What a binder needs against a collagen triple helix repeat protein

The target is a collagen triple helix repeat protein from Dyadobacter; the sequence used may be one domain of it.

Target sequence: MVACDGDKGDVGPAGPQGPAGPAGAQGPKGDSGVNGQDGMGARMFTTGPVKSTEGGYVAGKNLSTEDSTYIANSSVFVYVKSQNRWWNMPGIVRWDGDKFTNYGVFSRLGNARVFITLQALNWSEDQPTAPDRDFQDIRVLFVPADQFRLNADLQKSSYEETIAALGLKDSDAVKVD

Starting binder: MDFEVMDMLYPGYKVLEAKKELSVEEIKNLVAKKFPVIRAIELGDEVFVIFKSEASLEEVKKILEEELGKQ

Predicted structure:
């Protein structure tokens, strides 16, 4: 299910995300100790530098049973780093010359593997194919969906605000496959 | 063939998910008969087709059933 991640609350024309999983039981602190020593049970993944192809990028990660269960019960938040700036996804990334690209996101969990897809949906350039871009990084963050108040706040937060609120650092990100 | 449809996290776009019972190109073309296709992606034994539609998920499923249900 691509849209299983809730709306990220991105500013402007950020499209509606699929629903964040509904609020449920509180996310226990113990989960943060397994994956990241200082997160609120969050899991954070990084792609490192990547180039889009056909206007998009697909990231995948093989998961332990524990991570699969955790991610299955989480909201997803996606950010791209471009031009030394973090941009909330789904959303618009802008470049000089009044250029922009609107990106959509979907995620899919199946058979102990998660896929996250970033895809250009429309763009300013007068061309039939999506422009391809270099991204300095793509970060994917999973937060227990049962923390409803936190998830609502994160929908309105920048990458920097989000990792600070979760007690995470850039170095806590785990590289995707 | 069986399939699922979901909304993308951007308004006006949807994703079809199906097992690769036909080639990626064949599945893409079946969706393209009804909706503008952005991209088809193969991930393992599954195919995902991103397409544009403002219609509800129910309406989209009915329309696509006419094409993929025959497969």

Every structure and every outcome below comes from computer prediction; nothing here has been measured in a lab.

What happens if strand 3 and strand 4 of the binder change together, with R39Y/I50M? In the starting design, our first template, the binder's Arg39 hydrogen-bonds to the target's Thr53 backbone and to Gln119, and lies against Glu54. The binder's Ile50 rests on the target's Phe106 and Gln119. The double substitution underperforms the template in silico by a wide margin, so the template stays. Neither new side chain is placed with any confidence, so there are no new contacts to read. Tyrosine has no positive charge to offer near Glu54, which may be part of the problem, but this round cannot separate the two changes.

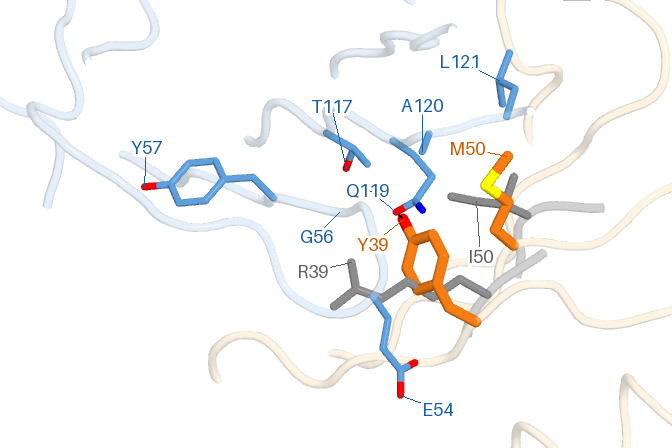
R39Y/I50M, with the old side chains in gray, the new ones in orange, and target residues including Glu54, Gln119 and Leu121 in blue. Each close-up shows one of several predicted models, with close polar atoms joined by dashes; only those that persist from model to model count as bonds in the text.

Does a large aromatic side chain suit the loop at position 9? The substitution is L9Y. The binder's Leu9 touches the target's Asp5, Pro90 and Val105, and its backbone hydrogen-bonds with the backbone of Val105. In silico, L9Y outperforms the template and becomes the new one. Tyr9 keeps Pro90, Val105 and the backbone bond, reaches Gly18, Pro19 and Phe106, and adds a hydrogen bond to Ser107. The pose also shifts: Arg39 gains a salt bridge with Glu54, while Tyr13 loses its hydrogen bonds to the Leu121 backbone and to Asn122. A likely reason for the gain is that the bigger ring covers more of the target.

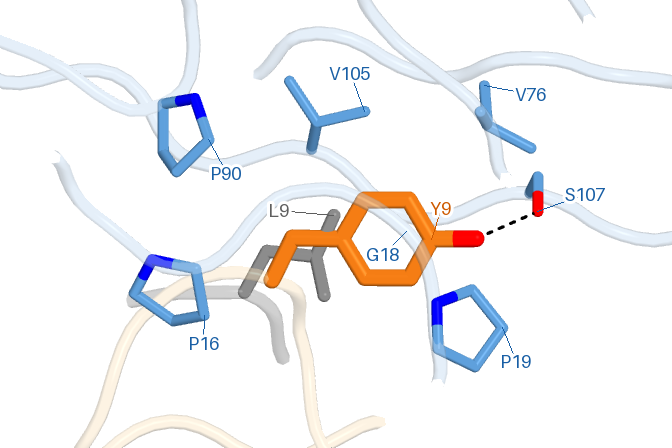
L9Y beside the target's Pro19, Pro90, Val105 and Ser107.

Can two of the binder's tyrosines give way to polar side chains, as in Y9K/Y13Q? Tyr9 has the contacts just described, and Tyr13, on strand 2, lies against the target's Leu121. This pair underperforms the template in silico, and severely; Tyr9 and Tyr13 stay. The prediction gives no trustworthy position for either replacement. Glutamine is a poorer partner than tyrosine for a greasy leucine, which may contribute, though the blame cannot be divided.

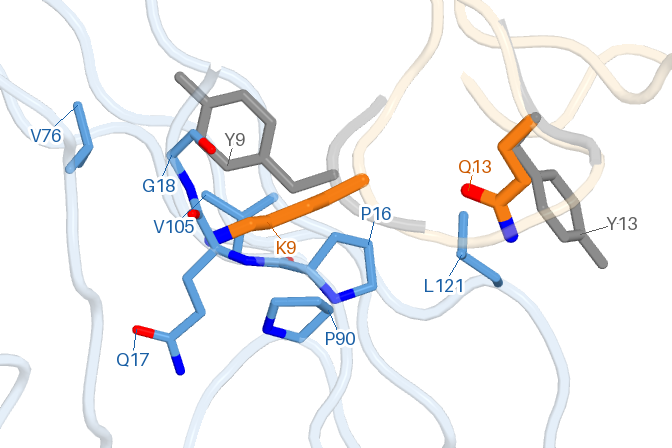
Y9K/Y13Q laid onto the earlier design's pose, near the target's Pro90, Val105 and Leu121.

How much bulk do strands 2 and 4 need? Y13T/I50V trims both at once: Tyr13, which covers the target's Leu121, and Ile50, which covers Phe106 and Gln119. Far behind the template, the trimmed version underperforms in silico and is dropped. Again, neither side chain settles into a reliable position. Both replacements are smaller, so lost hydrophobic cover is a reasonable guess, but not one that singles out either position.

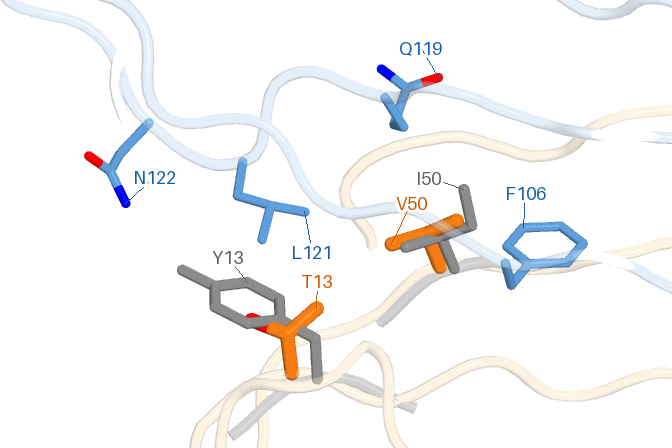
Y13T/I50V with the target's Phe106, Gln119, Leu121 and Asn122.

What if position 9 becomes a flexible, greasy chain while strand 2 loses a charge? The round is Y9M/E17Q. Tyr9 spans Gly18, Pro19, Pro90, Val105 and Phe106 on the target and bonds to Ser107; Glu17 forms a salt bridge with the target's Arg108. In silico the result is level with the template, which is kept. Met9 holds only Pro90 and Val105, along with the backbone bond, and Gln17 still touches Arg108 but without the salt bridge. These losses would suggest a weaker design, yet the predicted outcome hardly moves, and the contacts do not say why.

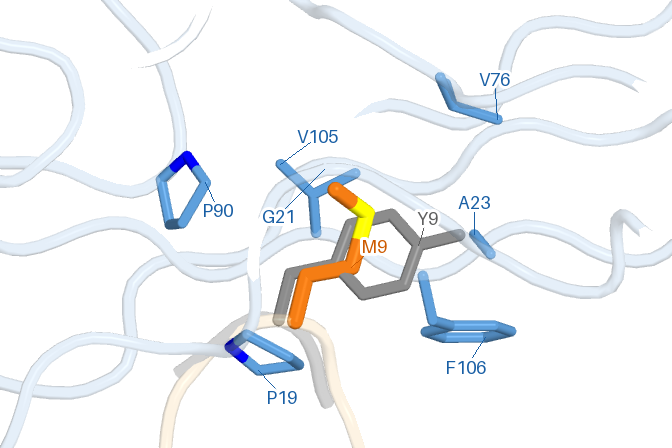
Y9M near the target's Pro19, Pro90, Val105 and Phe106.

Is a short polar side chain enough at position 39? With R39N, the template's Arg39 is replaced; it bonds to the Thr53 backbone and Gln119 and pairs its charge with Glu54. The substitution underperforms in silico, and Arg39 remains. Asn39 keeps Gln119, including a hydrogen bond, but loses Thr53 and Glu54. Asparagine is shorter and uncharged, so it probably cannot replace the salt bridge. The pose shifts too, and Tyr10 loses its contact with the target's Asn102.

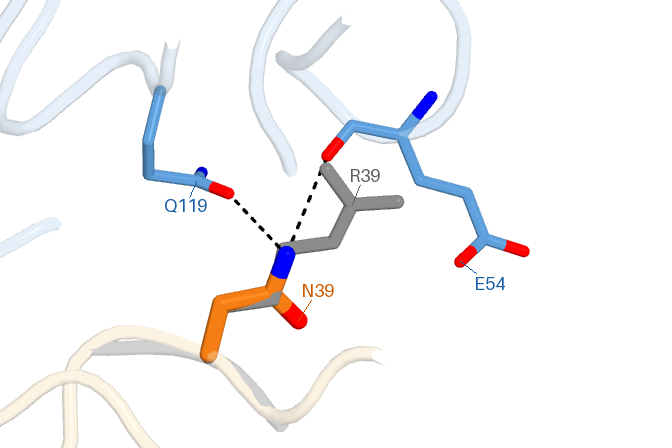
R39N at the target's Glu54 and Gln119, with the old binder laid onto the new pose.

Could position 9 carry a positive charge if strand 1 changes as well? M6H/Y9K replaces Met6, which touches the target's Arg108, and Tyr9, with its broad loop contacts. The pair outperforms the template in silico, and both substitutions carry forward. His6 touches Phe106 as well as Arg108. Lys9 keeps Pro90, Val105 and the backbone bond but gives up Gly18, Pro19, Phe106 and Ser107. The pose shifts, with contacts gained and lost along strands 3 and 4. The contacts do not clearly explain the gain, and credit cannot be split between the two.

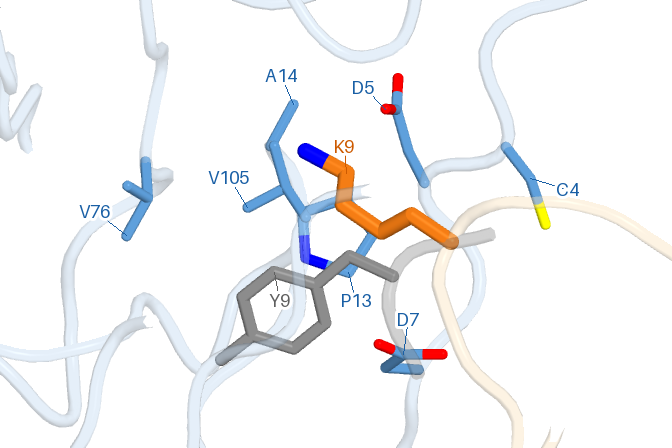
Y9K near the target's Cys4, Asp5, Asp7 and Val105.

Is it only the positive charge of Arg39 that counts? R39K tests this by keeping the charge and changing the group that carries it. Here the template's Arg39 bonds to the Thr53 backbone and Gln119 and touches Glu54. The lysine version underperforms in silico by a large margin and is set aside. Lys39 does form a salt bridge with Glu54 and still touches Gln119, but both hydrogen bonds are gone. Arginine can make more hydrogen bonds than lysine, which probably matters here.

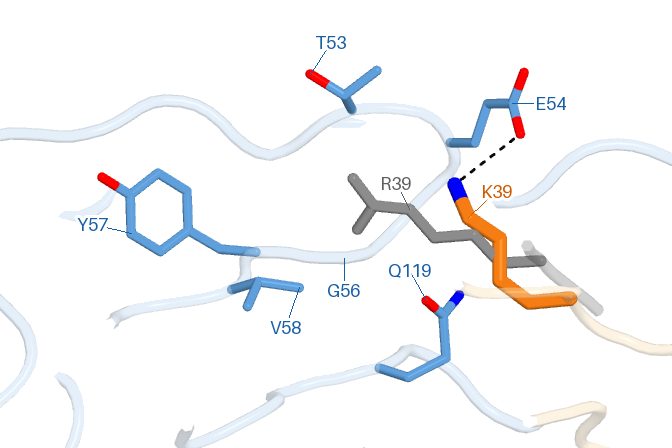
R39K with the target's Thr53, Glu54, Val58 and Gln119.

What follows from swapping charges near the binder's start, with E4K/K9E? Glu4, on strand 1, has a salt bridge with the target's Arg108; Lys9 touches Pro90 and Val105 and shares a backbone bond with Val105. The swap underperforms the template in silico, which stays in place. Lys4 finds no lasting partner, and Glu9 keeps its two neighbours but loses the backbone bond. Lysine and Arg108 are both positive, so repulsion is a plausible factor, though Glu9 may share the blame.

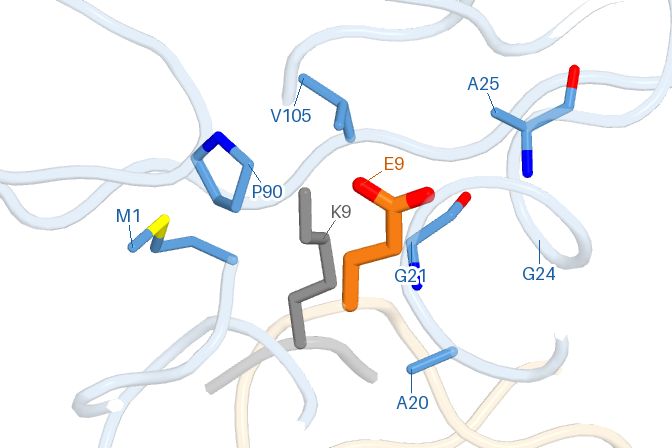
K9E near the target's Met1, Pro90 and Val105.

Does Glu4 need its charge at all? E4Q keeps nearly the same size and removes it, along with the salt bridge to the target's Arg108. In silico this version neither outperforms nor underperforms the template, and Glu4 is retained. Gln4 hydrogen-bonds to Arg108 instead. That polar contact may make up for the missing charge.

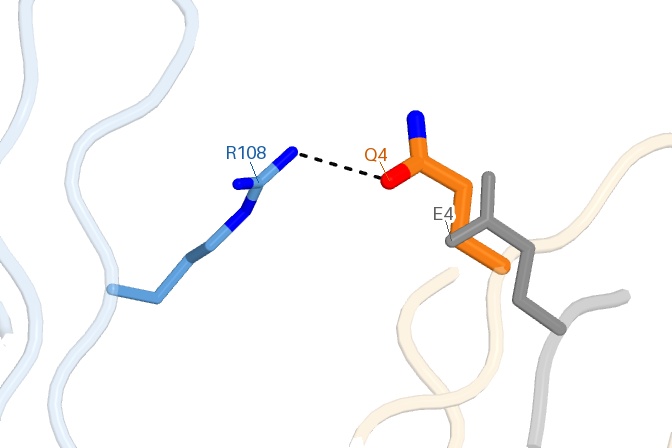
E4Q facing the target's Arg108.

Will the loop tolerate more polar character at positions 8 and 9? M8R/K9S replaces Met8, which lies over the target's Gly104, Val105, Phe106 and Leu121, and Lys9 with its Pro90 and Val105 contacts. The combination underperforms in silico, so the template stands. Arg8 makes only slight contact, with Val2, while Ser9 touches Phe106 and bonds to the Ser107 backbone. A charged chain is a poor match for the hydrophobic patch under Met8, which may be the cause, but Ser9 cannot be ruled out.

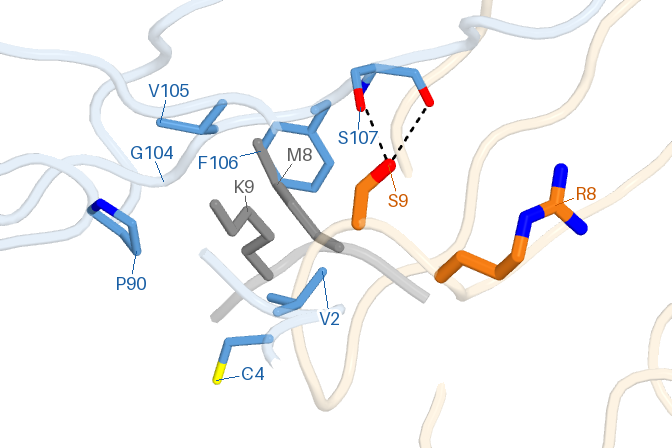
M8R/K9S near the target's Val2, Pro90, Val105 and Ser107.

Can hydrophobic side chains be reshuffled, with K9L/L43V? Lys9 has its usual Pro90 and Val105 contacts; Leu43, on strand 3, touches the target's Gly60, Arg113 and Phe115. This round underperforms the template in silico by a long way, and neither change is kept. Leu9 reproduces the contacts of Lys9, backbone bond included. Val43 only grazes Phe115, and Asp45 and Glu46 lose their salt bridges with Arg113. The shorter valine is the likelier weak point, though the pairing leaves that unproven.

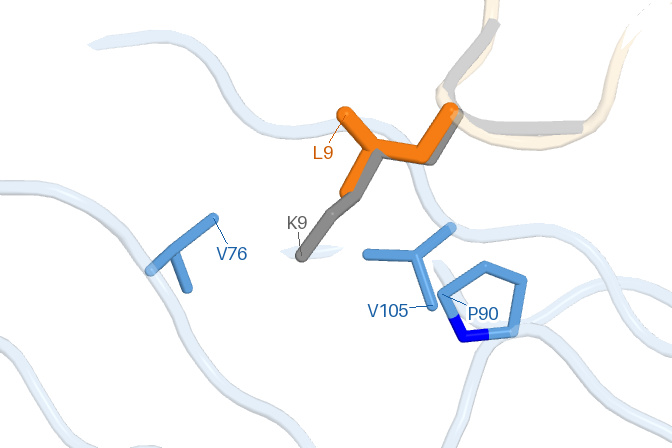
K9L near the target's Val76, Pro90 and Val105, with the old binder laid onto the new pose.

What does tyrosine do at position 39 on its own? R39Y removes the bonds to the Thr53 backbone and Gln119 and the contact with Glu54. Alone, it underperforms in silico as heavily as it did alongside I50M, and Arg39 stays. Tyr39 has no dependable position. So the tyrosine is enough to spoil the prediction without any change at Ile50, in keeping with a site that calls for positive charge.

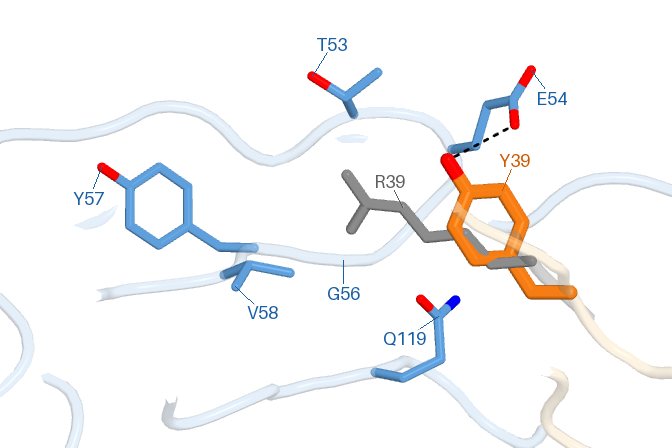
R39Y with the target's Thr53, Glu54, Val58 and Gln119.

Can the loop be stiffened with K9P? Lys9 contributes Pro90, Val105 and a backbone hydrogen bond with Val105. The proline version greatly underperforms the template in silico and is not adopted. Pro9 only brushes Gln17, the backbone bond is lost, and the pose shifts, costing Glu4 its salt bridge with Arg108. Proline has no backbone hydrogen to give, which may make it a bad fit here.

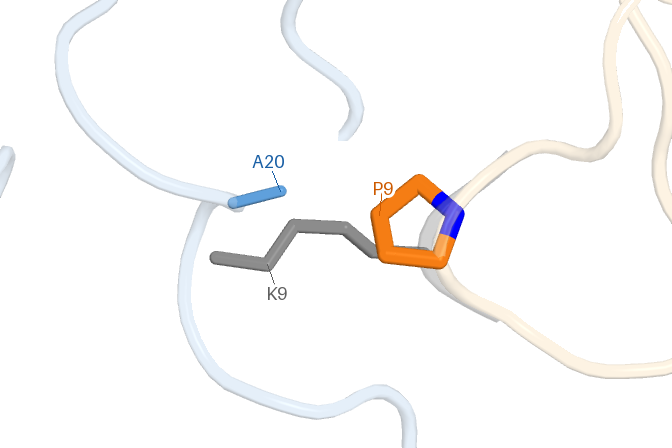
K9P near the target's Ala20, with the old binder laid onto the new pose.

Would a shorter hydrophobic side chain serve at position 8? M8V replaces Met8, which covers Gly104, Val105, Phe106 and Leu121. It underperforms in silico by a wide margin, leaving Met8 in the template. Val8 has only faint contact with Phe106 and Ser107. Valine is greasy but short, so reach is probably what it lacks.

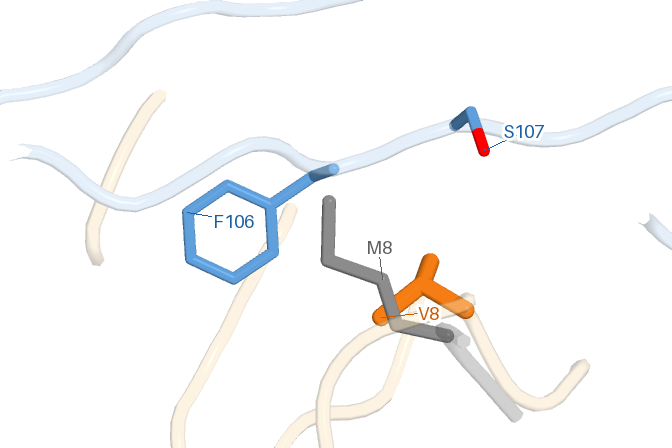
M8V near the target's Phe106 and Ser107, with the old binder laid onto the new pose.

Is the loop's Tyr10 worth its size? Y10S replaces a side chain that hydrogen-bonds to the target's Asn102 and lies against Leu121. In silico the serine version outperforms the template and takes its place. Ser10 itself makes only light contact, with Pro90, Tyr103, Gly104 and Leu121. Elsewhere the pose shifts: Leu43 reaches Val58, and Glu46 and Phe48 engage Arg108, while Glu4 and His6 let go of it. Those new contacts may offset the loss, but they do not fully explain the gain.

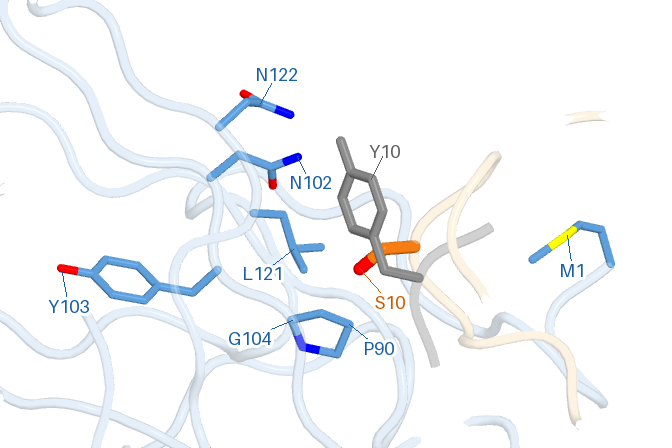
Y10S near the target's Pro90, Asn102, Gly104 and Leu121.

The best design overall is therefore the one carrying M6H, L9K and Y10S, and it outperforms the starting binder in silico by a wide margin.

Final binder: MDFEVHDMKSPGYKVLEAKKELSVEEIKNLVAKKFPVIRAIELGDEVFVIFKSEASLEEVKKILEEELGKQ

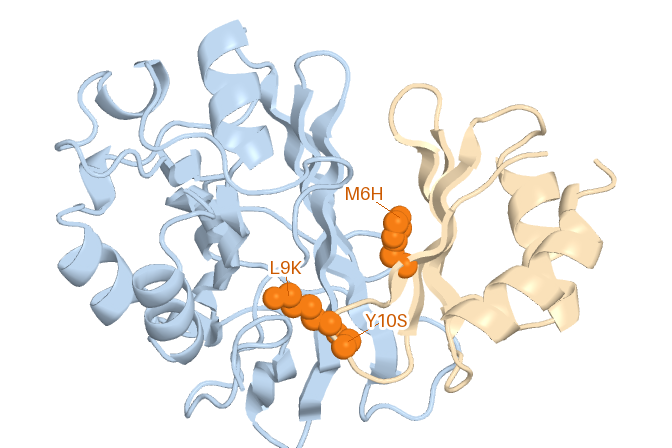
The whole final complex, with the target in pale blue, the binder in pale orange and the side chains that differ from the start as orange spheres.

What does this target want from a binder? The predictions favor arginine at position 39 most clearly: it pairs with Glu54 and bonds to Gln119, and tyrosine, asparagine and lysine all fall short. Position 8 favors a long, greasy methionine over Gly104 and its neighbours; valine fails alone, and arginine fails in company. Tyr13 over Leu121, Ile50 over Phe106 and Gln119, and Leu43 over Val58 and Phe115 look worth keeping, though each was tested only in combination. Near Arg108, negative charge suits Glu17 and Glu46, but a neutral glutamine costs nothing at position 4, nor at 17 when paired with Y9M. Position 9 is more permissive: tyrosine and lysine both appear in improved designs, the latter alongside M6H, while proline should be avoided. At position 10, small serine is favored over tyrosine, a reminder that a side chain with more contacts is not always the better choice.